Side-chain swaps in a nanobody against a SnoaL-like domain-containing protein

The target, a SnoaL-like domain-containing protein: MSDSQRLWTNYAACWSADPDERLAALGAVAVEDVAYRDPGTEVGGLTELAAYMAGFAGAFPGHRFRIDEVVEHHDRSLARWTQLGEQDEPALAGVSTALHRDGRLADITGFFLPA

The starting nanobody: QVQLQESGGGLVQPGGSLRLSCAASGFTLEDHYMYWVRQAPEKGLEWVSTIFTDGRYKYYKDSVKGRFTVSRDNAKNTLYLQMNSLKPEDAAQYYCAKQKKPSWSIEVTPGTFLYRGQGTQVTVSS

Predicted starting complex, target first:
Amino acid sequence: MSDSQRLWTNYAACWSADPDERLAALGAVAVEDVAYRDPGTEVGGLTELAAYMAGFAGAFPGHRFRIDEVVEHHDRSLARWTQLGEQDEPALAGVSTALHRDGRLADITGFFLPA
Amino acid sequence: QVQLQESGGGLVQPGGSLRLSCAASGFTLEDHYMYWVRQAPEKGLEWVSTIFTDGRYKYYKDSVKGRFTVSRDNAKNTLYLQMNSLKPEDAAQYYCAKQKKPSWSIEVTPGTFLYRGQGTQVTVSS
């Protein structure tokens, strides 16, 4: 498993992590001043991103993200992902890109895009 | 202001059909991924369907696949859910929803991710 594959897999797990553990888990894979954008929001820093993840977990109980594929070059990576519902059925899909810094995700941009 | 108004619910027998509508105002529906979610008494919020901005891509909870069809008419700013072969377990308050831009003034509580309307009740009598 590549370092980028590990980062994305652990990052994706933060979206369904226990509330008490989410911020620490996120800090292990993303820098303190991480930038995050998707079609629904722009947030900055671990605290705001963790709170956004908590909002997702409340709106979609039992949903999680699966990383389907990761590619990388230079200081960047791209992950294809699927949001899985409670019955492991696809509920949404997309791709996200990230800039890496100090071995962690630093600038994350997500797009909703079917596979 | 953003408003979502669901309608078309009612009482049906098992095997019956209903067509739900969601009239959107205060925003352009075409720019947004939309969801149908439902909530039965004493149960949590349950995702039912997702539809992409142009309606080409749709996702369904497995238990409703083949029975429910989501669609949108962006020119009318309206979202639809055609529900066929209704079962008692489909009885719930149904909401259309869009992602809500969060407020970051202090700690954000879970469950503030979606903006939804007042809902419309679907009752399936045995």

The site included a helical stretch of the target bearing Y52, G55, F56 and A59, followed by F60 in a loop. The nanobody's CDR3 covered this largely nonpolar surface, while CDR2 met the strand and loop residues around target A91, L92, F112 and P114. Numbering is sequential along each chain and follows no antibody scheme. All structures and binding effects described here were predicted by computation, and none was measured.

Round 1 made the CDR3 swaps F113P and L114D, and predicted binding was greatly reduced. Binder F113 had rested against target Y52, G55, F56, A59 and F60, with binder L114 also covering the last two. The variant could not be placed reliably on the target. Proline and charged aspartate probably made poor partners for this nonpolar patch, though their effects were not separated. The starting design remained the running best.

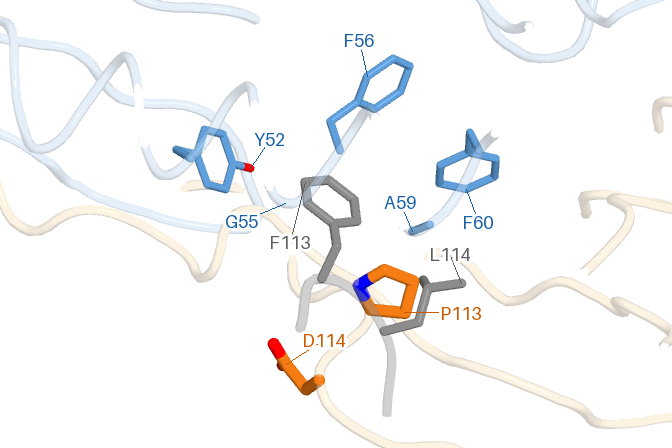
F113P and L114D are laid onto the earlier pose by target Y52, F56 and F60, with old side chains gray, new ones orange and target residues blue. Only one of the repeated predictions is pictured each time, with dashes for its possible hydrogen bonds; a bond that most other predictions lack is treated as absent in the text.

Round 2 combined T50Y, P110V and G111N, and was strongly disfavored by the calculation. Binder T50 had hydrogen-bonded to the backbone of target A91, while binder P110 and G111 only grazed target A54 and G55. No dependable binding mode remained. Tyrosine may have been too large, and replacing proline and glycine may have reshaped CDR3.

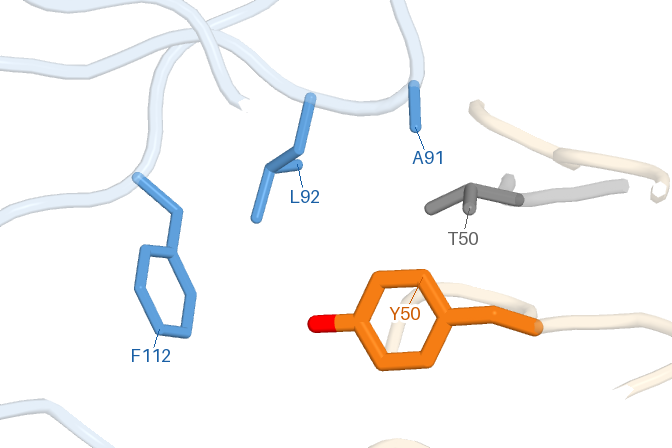
T50Y is shown with target A91, L92 and F112.

In round 3, T50W alone was predicted to be very damaging. Tryptophan removed the small hydroxyl-bearing side chain at the hydrogen bond to target A91, and the complex became uncertain. A bulky double ring probably could not fit so close to the target's backbone.

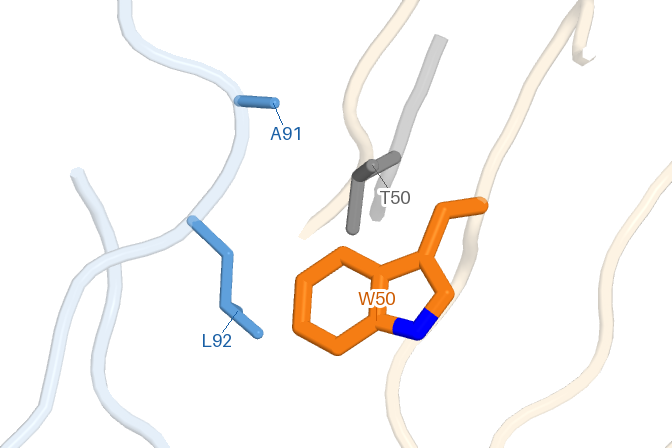
T50W appears beside target A91 and L92.

Round 4 introduced Q99R, P110D and F113L, giving a variant predicted to bind far worse. Binder Q99 had touched target G40 and hydrogen-bonded to target Y52, binder P110 had lain at the margin, and binder F113 had covered the helical patch. With new charges, a lost ring and no trustworthy structure, the cause could not be assigned to one swap.

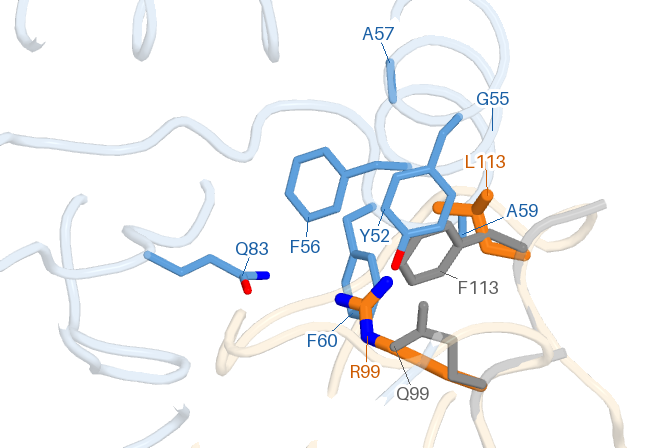
F113L and Q99R are overlaid on the earlier pose near target Y52, F56, F60 and Q83.

Round 5 paired F52Y with L in place of Y at position 59 (Y59L), and predicted binding improved. Binder Y52 kept the old ring's contacts with target L92, F112, L113 and P114, and added a hydrogen bond to the backbone of target A93. Binder L59 lay against target P90, A91 and L92, as tyrosine had, and binder V108 gained contact with target A54. The added hydrogen bond was a plausible source of the gain, although this round did not isolate it. Both swaps entered the running best.

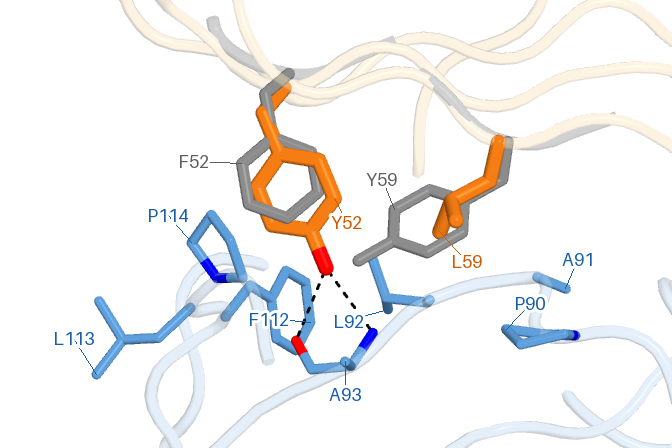
F52Y and Y59L are shown with target P90 to A93 and F112 to P114.

Round 6 tested F113L by itself, and it was predicted to be very harmful. Phenylalanine had spanned the surface from target Y52 to F60, whereas leucine gave no reliable complex. Hydrophobicity alone was apparently insufficient, suggesting that this patch needed the breadth of a flat aromatic ring.

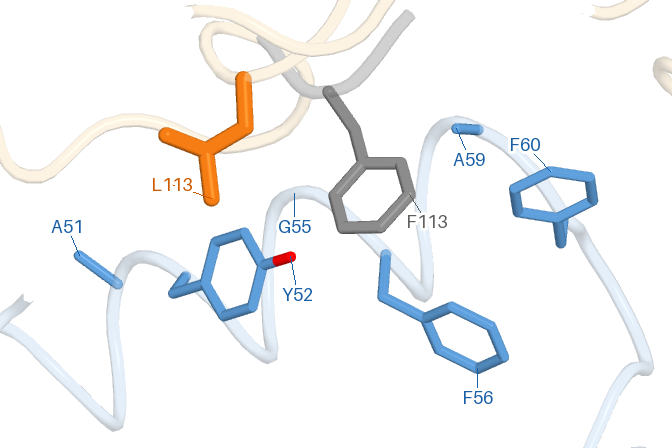
F113L appears among target Y52, G55, F56, A59 and F60.

With T50V in round 7, predicted binding fell sharply. Valine is nearly the same size and shape as threonine, but has a methyl in place of the hydroxyl. The nanobody nevertheless lost its well-defined placement, which suggested that the hydrogen bond to the backbone of target A91 mattered in addition to size.

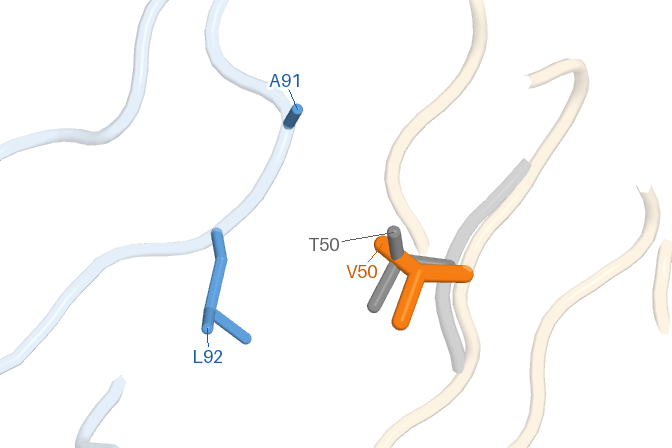
T50V is set on the earlier pose beside target A91 and L92.

Round 8 restored the starting residue with L59Y, which the calculation favored. Tyrosine met the same target residues as leucine, P90, A91 and L92, while the contact of binder V108 with target A54 disappeared. These contacts did not explain the gain, though a ring may cover that surface more fully. The new running best differed from the start only by F52Y, so that swap was predicted to be helpful on its own.

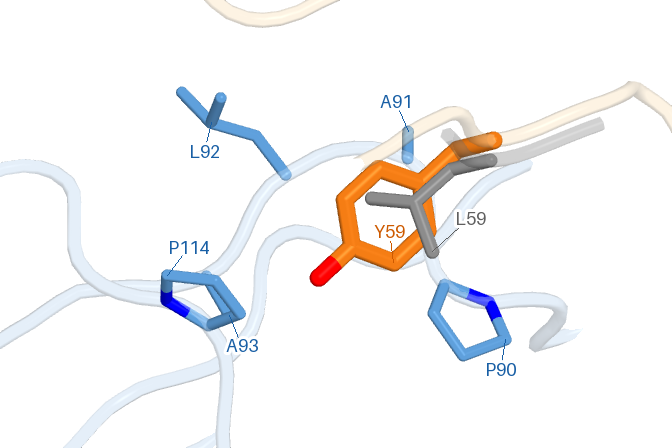
L59Y is shown with target P90, A91, L92, A93 and P114.

The swap in round 9, P110L, was predicted to be severely damaging. Binder P110 had only brushed target A51 and A54, yet the leucine variant had no convincing placement. Such light contact could hardly account for the loss. Proline restricts the backbone, so it may have held CDR3 in a shape that presented nearby binder F113 to the target.

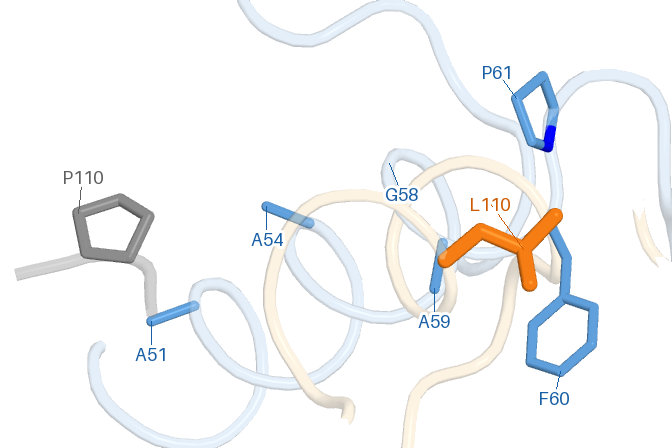
P110L is laid onto the earlier pose near target A51, A54, G58 and A59.

Round 10 tried T50W again, now alongside F52Y, and the variant was predicted to bind far worse than the running best. Once more, replacing the residue bonded to target A91 left the complex uncertain. The added hydrogen bond from binder Y52 evidently did not compensate.

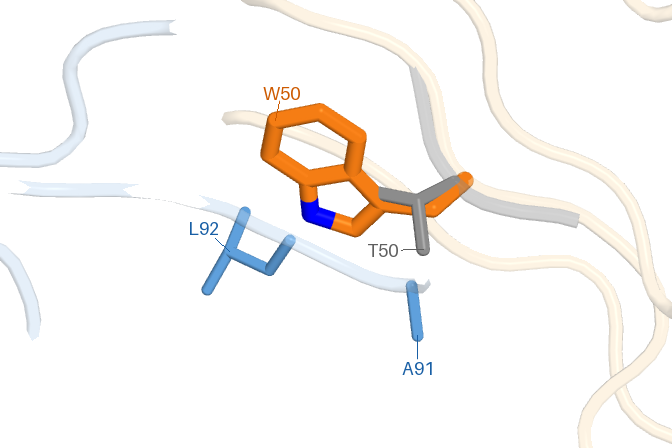
T50W is overlaid on the earlier pose next to target A91 and L92.

Round 11 made the single swap Q99K, which was heavily disfavored. Glutamine had fitted against target G40 and hydrogen-bonded to target Y52, but no dependable arrangement emerged with lysine. A longer, positively charged side chain seemed a poor substitute for the neutral amide, even with acidic target D38 nearby.

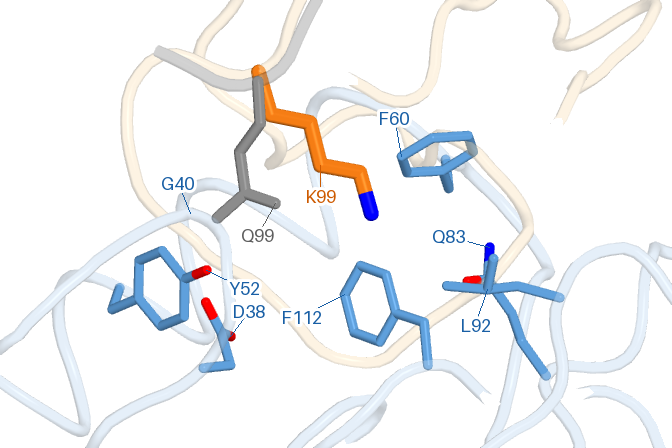
Q99K is placed on the earlier pose with target D38, G40 and Y52.

In round 12, Y33W and Y57F together greatly reduced predicted binding. Binder Y33 had lain against target P39 and F112, and binder Y57 against target P114. Both positions stayed aromatic, yet the variant could not be positioned with confidence. Extra bulk at 33 or the loss of either hydroxyl could have been responsible.

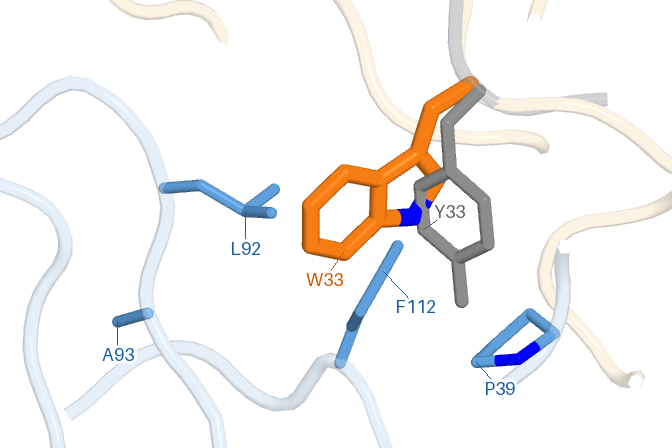
Y33W is superimposed on the earlier pose by target P39, L92, A93 and F112.

Round 13 brought the binder swaps Y52I and Q99E, a pair predicted to be very harmful. Binder I52 made no lasting contact, giving up both the ring's packing and the hydrogen bond to target A93. Binder E99 retained glutamine's contacts with target G40 and Y52, but put a negative charge near target D38. Lost packing and charge repulsion may both have contributed.

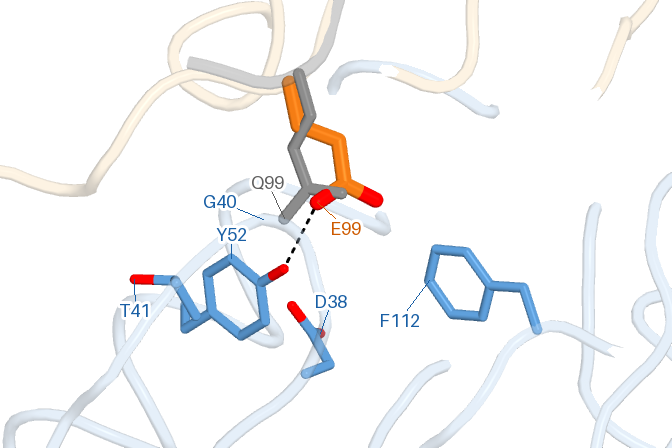
Q99E is shown with target D38, G40, T41 and Y52.

Round 14 combined T53L, P102G and I106T, and the set was predicted to be advantageous. Binder position 53 had no steady contact before or after, and binder T106 newly skimmed target T47 and A51. Binder P102 had pressed against target T41 and Y52, whereas glycine scarcely reached T41. Meanwhile, binder Q99 gained packing against target Y52, and binder W104 gained a hydrogen bond to target T41. Glycine may have let the loop settle differently, but no swap could be credited individually. All three were carried into the running best.

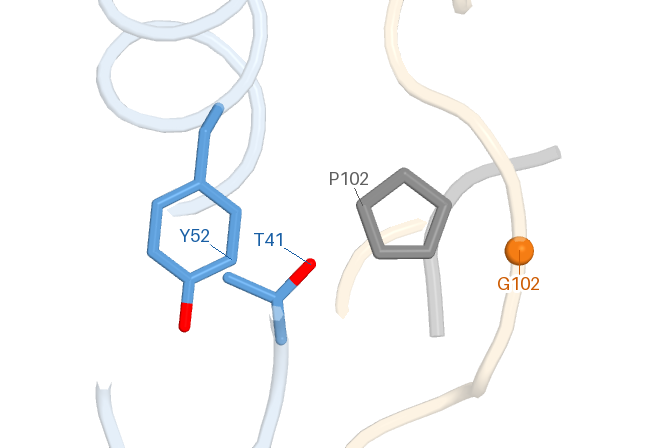
P102G appears beside target T41 and Y52.

Round 15 made Y35H, Y59F and T106V, and the calculation strongly disfavored them. Binder Y35 had contacted target F60, binder Y59 had covered target P90 to L92, and binder T106 had been peripheral. No reliable complex was obtained. Smaller, more polar histidine may have suited target F60 poorly, but the other swaps could not be excluded.

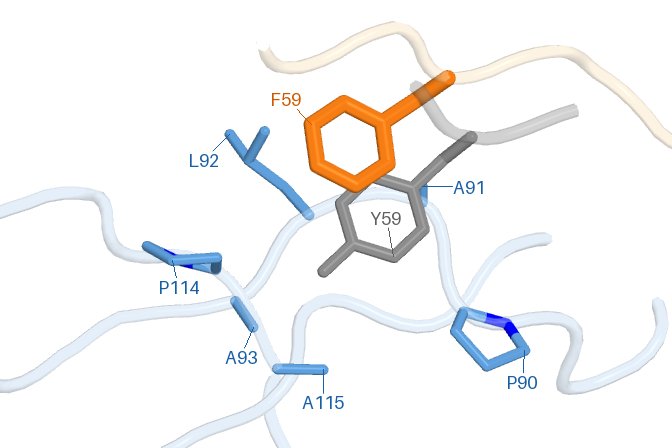
Y59F is shown with target P90, A91, L92 and P114.

In round 16, the Y35I variant was predicted to bind much worse. Isoleucine still touched target F60, but packing was lost between binder Y33 and target P39, binder Q99 and target Y52, and binder W104 and target A51. New contacts, including a salt bridge from binder K61 to target E86 and a backbone hydrogen bond from binder S63 to target Q87, did not compensate. Tyrosine may therefore have helped seat the wider interface.

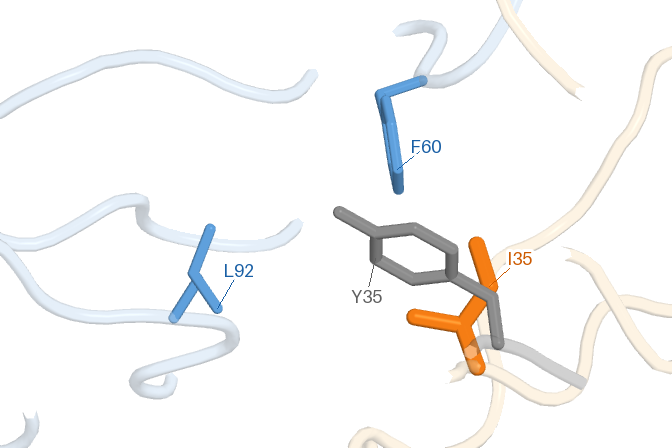
Y35I appears with target F60 and L92.

The best design overall came from round 14. It carried F52Y, T53L, P102G and I106T, and was predicted to bind far better than the start.

Its sequence: QVQLQESGGGLVQPGGSLRLSCAASGFTLEDHYMYWVRQAPEKGLEWVSTIYLDGRYKYYKDSVKGRFTVSRDNAKNTLYLQMNSLKPEDAAQYYCAKQKKGSWSTEVTPGTFLYRGQGTQVTVSS

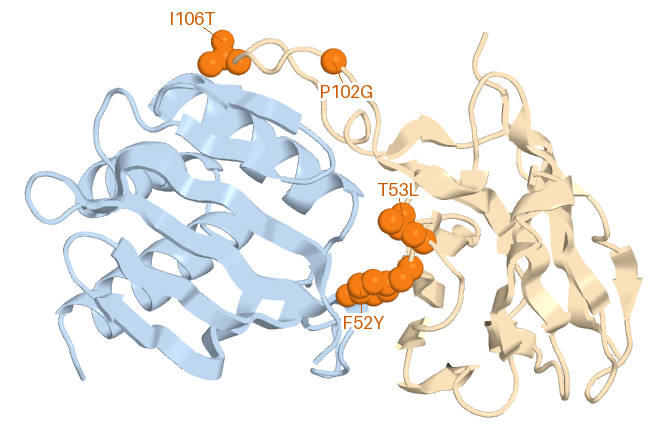
The whole final complex is shown with the target pale blue, the binder pale orange and the side chains that differ from the start as orange spheres.

For this target, the predictions favored aromatic side chains over the nonpolar surfaces. Binder F113 covered the helical patch, with binder Y35, W47 and L114 gathered around target F60, and binder W104 against target A51 and Y52. In CDR2, tyrosine was preferred to leucine at 59 and to phenylalanine at 52, where its hydroxyl could reach the target's backbone. Neutral hydrogen-bonding residues were favored at binder T50 and Q99, as was proline at 110, while glycine at 102 was supported only in company with L53 and T106.

The predictions argued against bulk or hydroxyl loss at binder position 50, aliphatic replacements for the rings at 35 and 113, and leucine at 110. Every variant with a charge at 99 was also disfavored, although only lysine was tested alone.